The target is a cell wall galactomannoprotein from Cordycipitaceae: MRLLGLFSVFGLLVAAKAADFQTVRDDIANISAVLQHLDTDAKGIQAGSVGIARSLQLEVDSVQVHKLLLSTTGDTKAAPPFEDHSIDVGGDFLNLQPVINGLLKTITDLQPNLKELSPVVLAILYQLKQDSDVLGKEVAGKLSADFQTVAQQVLGEIDDQFNTAITTFGGKKT

The starting design is a minibinder of 73 residues: MTKEELLKKLFSQLGVDWSDDFYKNLAEDMNVDSKKKLISYAKEYKKEINSDPEANKEFDKELDEILEEYEKQ

Folding the sequences together gives this model.
Amino acid sequence: MRLLGLFSVFGLLVAAKAADFQTVRDDIANISAVLQHLDTDAKGIQAGSVGIARSLQLEVDSVQVHKLLLSTTGDTKAAPPFEDHSIDVGGDFLNLQPVINGLLKTITDLQPNLKELSPVVLAILYQLKQDSDVLGKEVAGKLSADFQTVAQQVLGEIDDQFNTAITTFGGKKT
Amino acid sequence: MTKEELLKKLFSQLGVDWSDDFYKNLAEDMNVDSKKKLISYAKEYKKEINSDPEANKEFDKELDEILEEYEKQ
């Protein structure tokens, strides 16, 4: 039995496409949008029990970032090297840096408001830092050689911002 | 039930599913007091996002059972 003919027909009808640079660009844009939404939610947190209860919305929404980082890592692994598209994907990833750092600063500034939930905040920060490290290494591995020095600098700066937030909440650097 | 399993059960009541490493890290840092605070705030959060009083009573009951199990450890 030959499934190749059936696969070819469904491949055309489903318009299935293997992950490529555009898949990764779309994924990075989705990550940026969710991070900006989290930043807006974080900035709405106020002192007191109402503010702390609202902070659980932040923890719930952080799962979406975790899942997006994992799926983006998978898409990046499946994608061929970006080659001539490295400037586009690399640019998108570079533009993600101020979004990540802005959110991490917002969370760090909220430590007095969130300190009773520090264990939850720390667990989130550890997980998202790990997810970001893995994704960043996968993206860098698909960028052309010209982008490697800048990619490593960006990854180091993101790691430093995560570790600043982690130590602010009483955790240890990773 | 381990502390990790109790925390996973708690977060599934919040409608979220983290990786196993999240629960391991969280269990290492949580104690009875921080668990009580989390459960109290989860009840408040649920009431803010859901107006069904029967569902909210059931949510509170399940969280109280999780806390009771945690306190036995």

The site is mostly helical and draws on two stretches of the target, Ser49 to His66 and Glu116 to Gln130. It offers a nonpolar surface that includes Ile52, Leu56, Val60, Val63, Leu117, Pro119, Val120, Ala123 and Ile124, along with polar groups such as Gln57, Glu116 and Gln127. The binder meets it with its second and third helices, Phe11 of its first helix, and the connecting loops.

All structures and binding effects here are model predictions, and experiments might show otherwise. Each candidate makes one substitution in the running best, which at first is the starting design.

## Candidate 1: Glu44Ile

Glu44, in the binder's third helix, only grazes the target's Ala53. With isoleucine in its place, the design comes out ahead in the prediction and becomes the running best. Ile44 rests against Ala53, and the binder's Tyr41 gains packing with target Ala53 and Glu116. A branched hydrocarbon probably suits the alanine methyl group better than a carboxylate does.

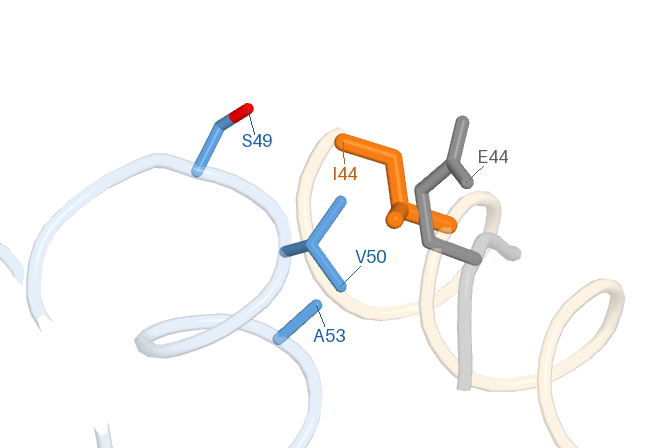
Glu44Ile beside target Ser49, Val50 and Ala53, with the old side chain gray, the new one orange and target residues blue. The close-ups each come from a single predicted structure, whose polar contacts are dashed; the text goes by what most predictions agree on, which may be fewer bonds.

## Candidate 2: Leu26Phe

Phenylalanine replaces Leu26, which lies in the binder's second helix against target Pro119, Val120 and Ala123. The prediction puts this candidate far behind the running best. The ring reaches the same partners, but binder Phe11 loses Val120 and binder Lys37 loses its salt bridge to target Glu116. The extra bulk may disturb the fit of the surrounding interface.

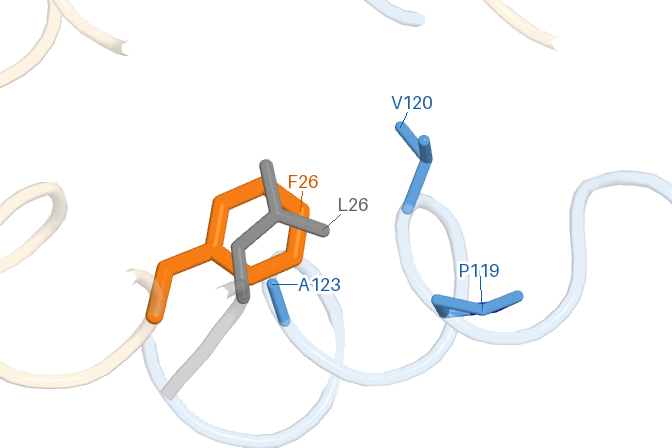
Leu26Phe with target Pro119, Val120 and Ala123.

## Candidate 3: Trp18Val

From a binder loop, Trp18 spreads across target Ser62, Val63, His66, Ile124 and Gln127. Valine here comes out far behind, and the model cannot place the binder with confidence. A small side chain presumably cannot bridge both stretches of the site as the broad indole ring does.

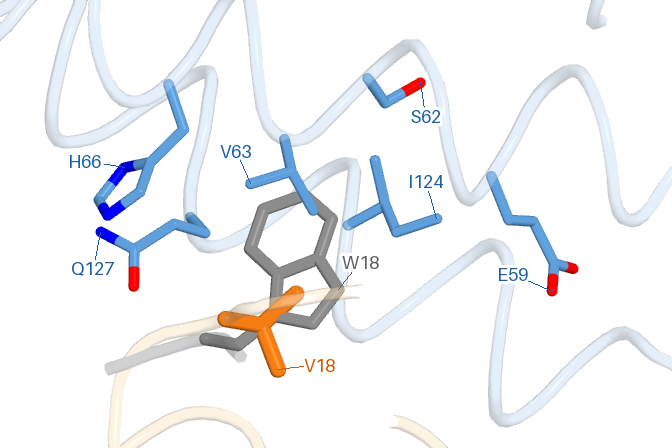
Trp18Val laid onto the earlier design's pose, near target Ser62, Val63, His66, Ile124 and Gln127.

## Candidate 4: Leu26Gln

Binder Leu26, which covers target Pro119, Val120 and Ala123, now becomes glutamine. The candidate falls far behind in the prediction. Gln26 keeps only Ala123, and contacts shift elsewhere: binder Val16 and Trp18 pick up target Glu59, and binder Phe22 reaches target Gln127. The binder also loses the Ser19 hydrogen bond to Gln127 and the Lys37 salt bridge. A polar amide seems a poor match for this nonpolar patch.

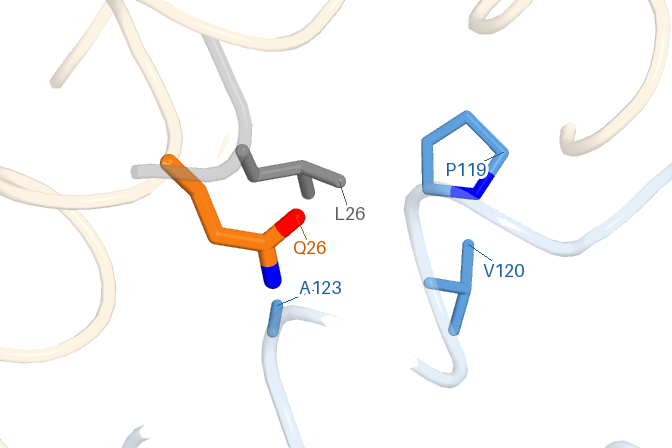
Leu26Gln with target Pro119, Val120 and Ala123.

## Candidate 5: Tyr45Met

Tyr45, in the binder's third helix, lies against target Ala53, Leu56 and Gln57 and hydrogen-bonds to the glutamine. Changing it to methionine leaves the design far behind, with no reliable binding geometry predicted. Methionine is hydrophobic but lacks both the flat ring and the hydroxyl, and either loss could matter.

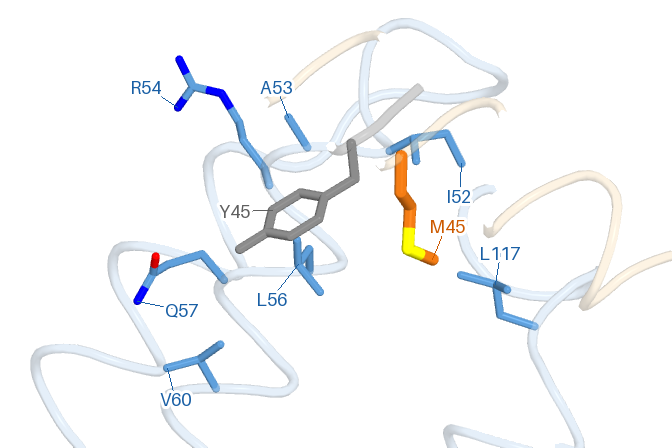
Tyr45Met among target residues including Ala53, Leu56 and Gln57.

## Candidate 6: Leu38Ile

This substitution exchanges Leu38, a third-helix binder residue touching target Leu117 and Val120, for its isomer. In the prediction it comes out far behind. The binder's placement is too uncertain for new contacts to be read. Since volume is unchanged, shape is the likely cause: isoleucine branches nearer the backbone and may fit the space less well.

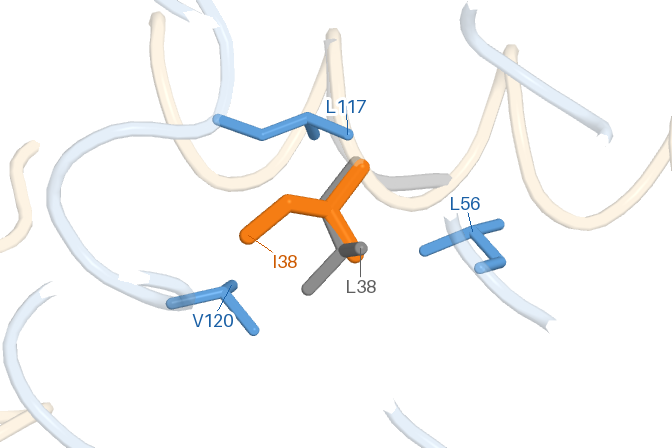
Leu38Ile with target Leu56, Leu117 and Val120.

## Candidate 7: Leu26Lys

Lysine takes the place of binder Leu26 over target Pro119, Val120 and Ala123. The result is far behind the running best, and the model settles on no dependable complex. Burying a charge on this surface is probably costly. Taken with phenylalanine and glutamine, lysine suggests that the position needs both nonpolar character and moderate size.

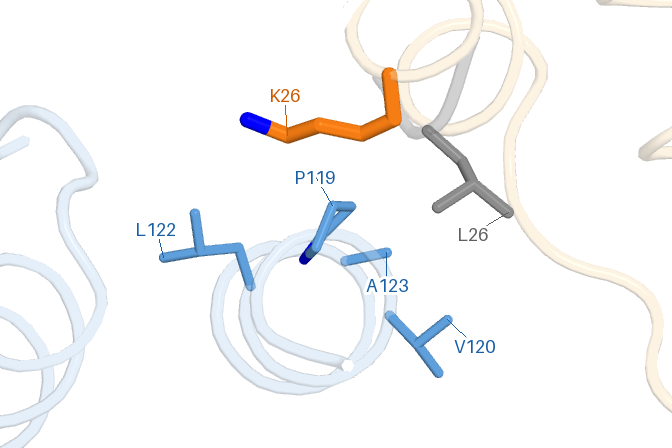
Leu26Lys with target Pro119, Val120, Leu122 and Ala123.

## Candidate 8: Asp21Phe

Asp21, in the binder's second helix, makes only marginal contact with target Gln130. Phenylalanine at this position comes out ahead in the prediction and joins Ile44 in the running best. Its ring lies against target Tyr126, Gln127 and Gln130. It likely helps by covering surface that the short aspartate leaves open, since an aromatic ring can pack against glutamine side chains as well as tyrosine.

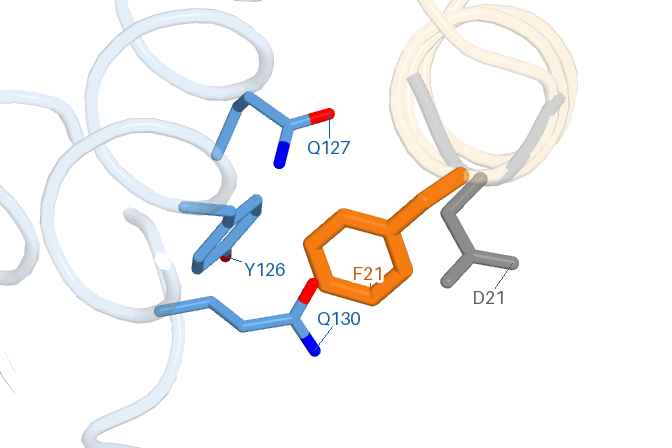
Asp21Phe with target Tyr126, Gln127 and Gln130.

## Candidate 9: Ser34Ile

In the binder's third helix, Ser34 just brushes target Pro119. The isoleucine candidate comes out behind. Ile34 does engage target Leu117 and Pro119, but binder Phe11 loses target Val120, binder Met30 loses Pro119, and the binder's Lys37 salt bridge disappears. The larger side chain appears to win its contacts at the expense of existing ones.

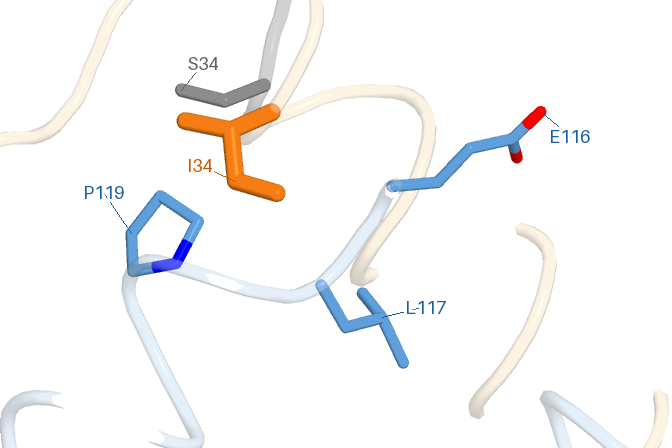
Ser34Ile with target Glu116, Leu117 and Pro119.

## Candidate 10: Lys37Tyr

Lys37 of the binder's third helix lies along target Glu116 and forms a salt bridge with it. Tyrosine here puts the design far behind in the prediction. The ring turns to target Leu117 and Val120 instead. Elsewhere, binder Phe11 trades target Val120 for Glu59, binder Tyr41 and Ile44 gain contacts, and binder Val16 and Leu26 lose some. The rearranged packing probably cannot make up for the missing charge pair.

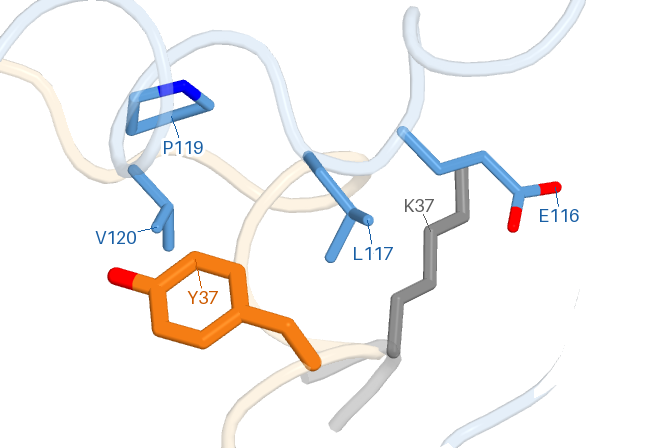
Lys37Tyr with target Glu116, Leu117, Pro119 and Val120.

## Candidate 11: Val16Leu

Val16, a binder loop residue resting on target Val60 and Val63, is lengthened to leucine. The prediction places the candidate behind the running best. Leu16 keeps Val60 but exchanges Val63 for target Glu59. The longer side chain may overshoot a snug nonpolar contact and end up beside a less suitable acidic residue.

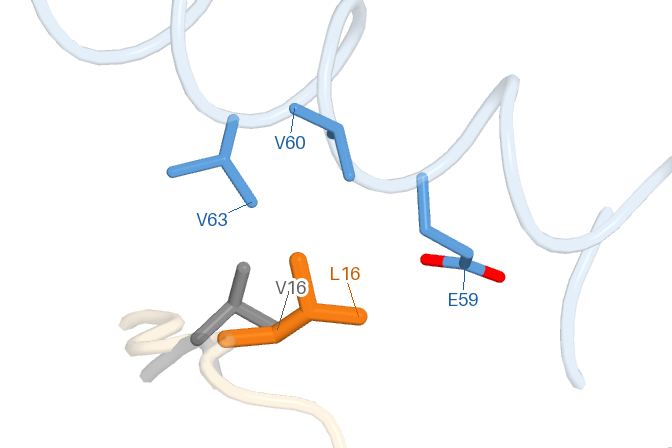
Val16Leu with target Glu59, Val60 and Val63.

## Candidate 12: Val32Leu

Val32, in the binder's third helix, has no lasting contact with the target. With leucine there, the design comes out about level, and the running best keeps valine. Leu32 also stays clear of the target, which may be why the added carbon matters so little.

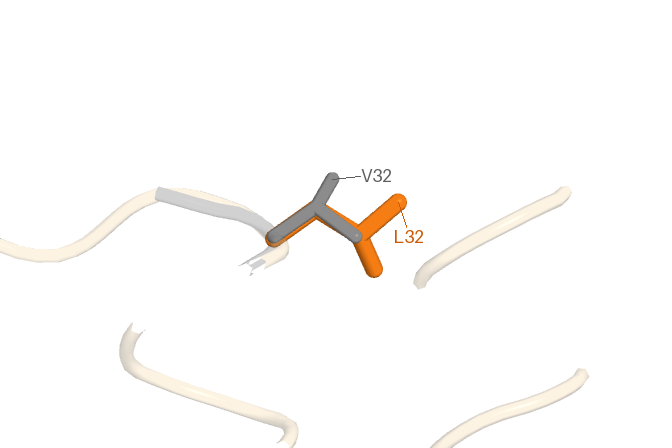
Val32Leu, with no target residue close enough to be drawn.

## Candidate 13: Phe22Leu

Leucine replaces Phe22, which extends from the binder's second helix onto target Ala123 and Ile124. This candidate lands far behind, without a trustworthy predicted arrangement on the target. Hydrophobicity alone seems insufficient here, and the ring's size and flat face may be needed to fill the space.

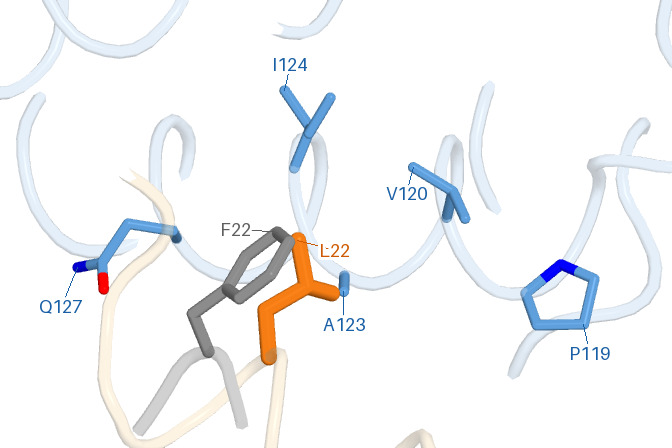
Phe22Leu laid onto the earlier design's pose, near target residues including Ala123 and Ile124.

## Candidate 14: Tyr41Leu

Tyr41, in the binder's third helix, touches target Ser49, Ile52, Ala53, Glu116 and Leu117 and hydrogen-bonds to Glu116. Leucine comes out behind in the prediction. It retains the nonpolar partners but loses Ser49 and Glu116, while binder Glu48 parts from target Val50. Tyrosine's advantage is probably that it serves both the nonpolar and the polar parts of this patch.

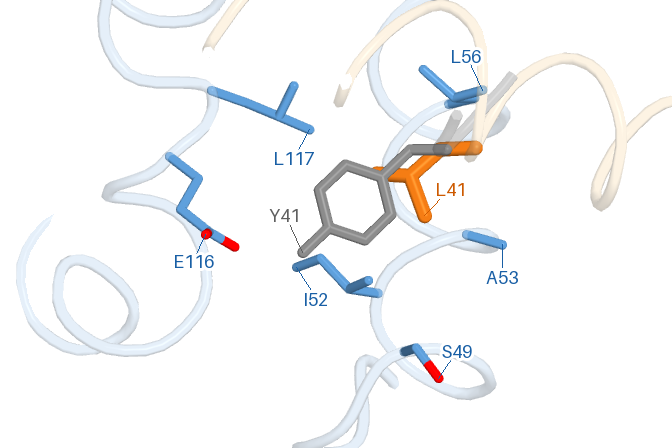
Tyr41Leu with target Ser49, Ile52, Ala53, Leu56, Glu116 and Leu117.

## Candidate 15: Ile44Val

Binder Ile44, which in the running best contacts target Val50 and Ala53, is shortened to valine. The candidate falls behind. Val44 reaches only Ala53, binder Tyr41 loses Ala53, and binder Glu48 loses Val50. As glutamate also trails isoleucine, the position seems to reward a side chain that is both nonpolar and long enough.

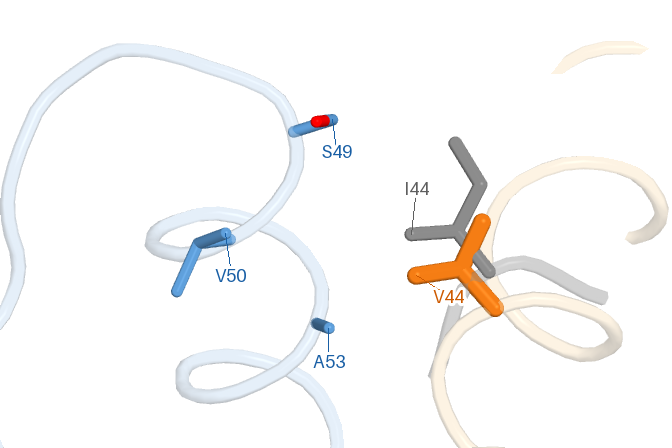
Ile44Val with target Ser49, Val50 and Ala53.

## Candidate 16: Lys35Leu

Lys35, in the binder's third helix, makes no persistent contact with the target. The leucine candidate comes out ahead in the prediction and becomes the running best. Leu35 is likewise off the interface, and binder Glu48 loses its packing with target Val50, so the contacts do not explain the gain. Leucine might stabilize the binder's own fold, but that is conjecture.

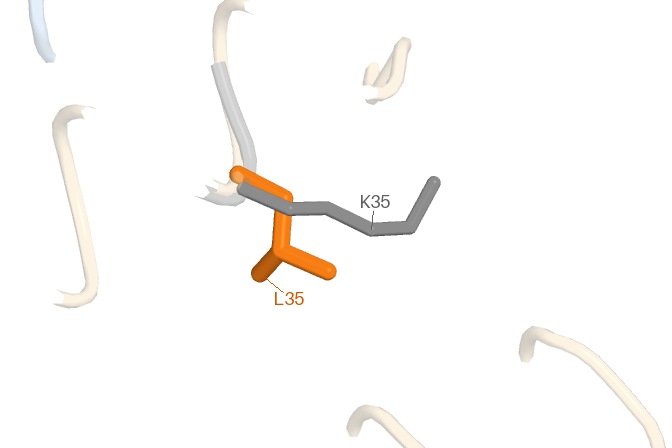
Lys35Leu, with no target residue close enough to be drawn.

## Candidate 17: Met30Thr

Threonine replaces Met30, a binder loop residue that leans on target Pro119. The prediction is essentially unchanged, and methionine stays. Thr30 only skims Pro119, which suggests that this particular contact contributes little.

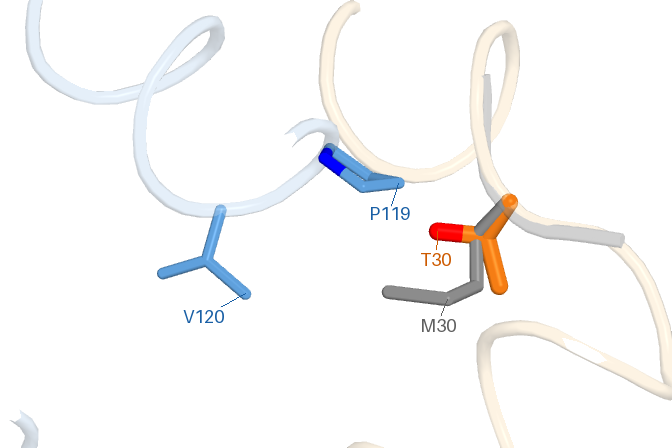
Met30Thr with target Pro119 and Val120.

## The resulting design

The best design overall is candidate 16, which carries Asp21Phe, Lys35Leu and Glu44Ile: MTKEELLKKLFSQLGVDWSDFFYKNLAEDMNVDSLKKLISYAKIYKKEINSDPEANKEFDKELDEILEEYEKQ

It comes out far ahead of the starting design in the prediction. Its interface is modelled with confidence and includes a salt bridge from binder Glu48 to target Arg54.

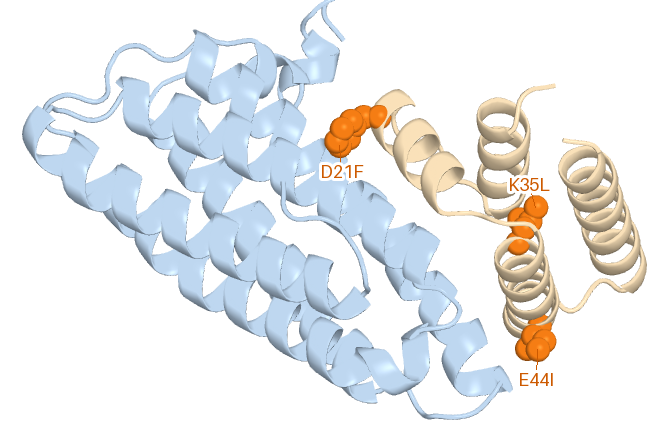
The whole final complex, with the target pale blue, the binder pale orange and the side chains from Asp21Phe, Lys35Leu and Glu44Ile as orange spheres.

Against this target, the predictions favor an interface carried by aromatic side chains. The binder's Trp18 spans both stretches of the site, and its Phe22 covers target Ala123 and Ile124. Binder Tyr41 and Tyr45 combine packing with hydrogen bonds to target Glu116 and Gln57, respectively. Among these rings, the favored binder residues are closely fitted aliphatic ones, Val16, Leu26 and Leu38, together with Lys37 to pair with target Glu116.

The predicted gains at the interface come where a scarcely engaged acidic residue gives way to a nonpolar one: phenylalanine at binder position 21, beside target Tyr126, and isoleucine at 44, over target Val50 and Ala53. Leucine at 35 is also favored, for reasons that remain unclear, while positions 30 and 32 tolerate the substitutions tried.

The predictions argue against replacing the interface rings with smaller or more flexible side chains, placing bulk, polarity or charge at position 26, altering the shape at 16 or 38, and giving up the Lys37 salt bridge. They also disfavor added hydrophobic contact that displaces existing interactions, as with isoleucine at 34.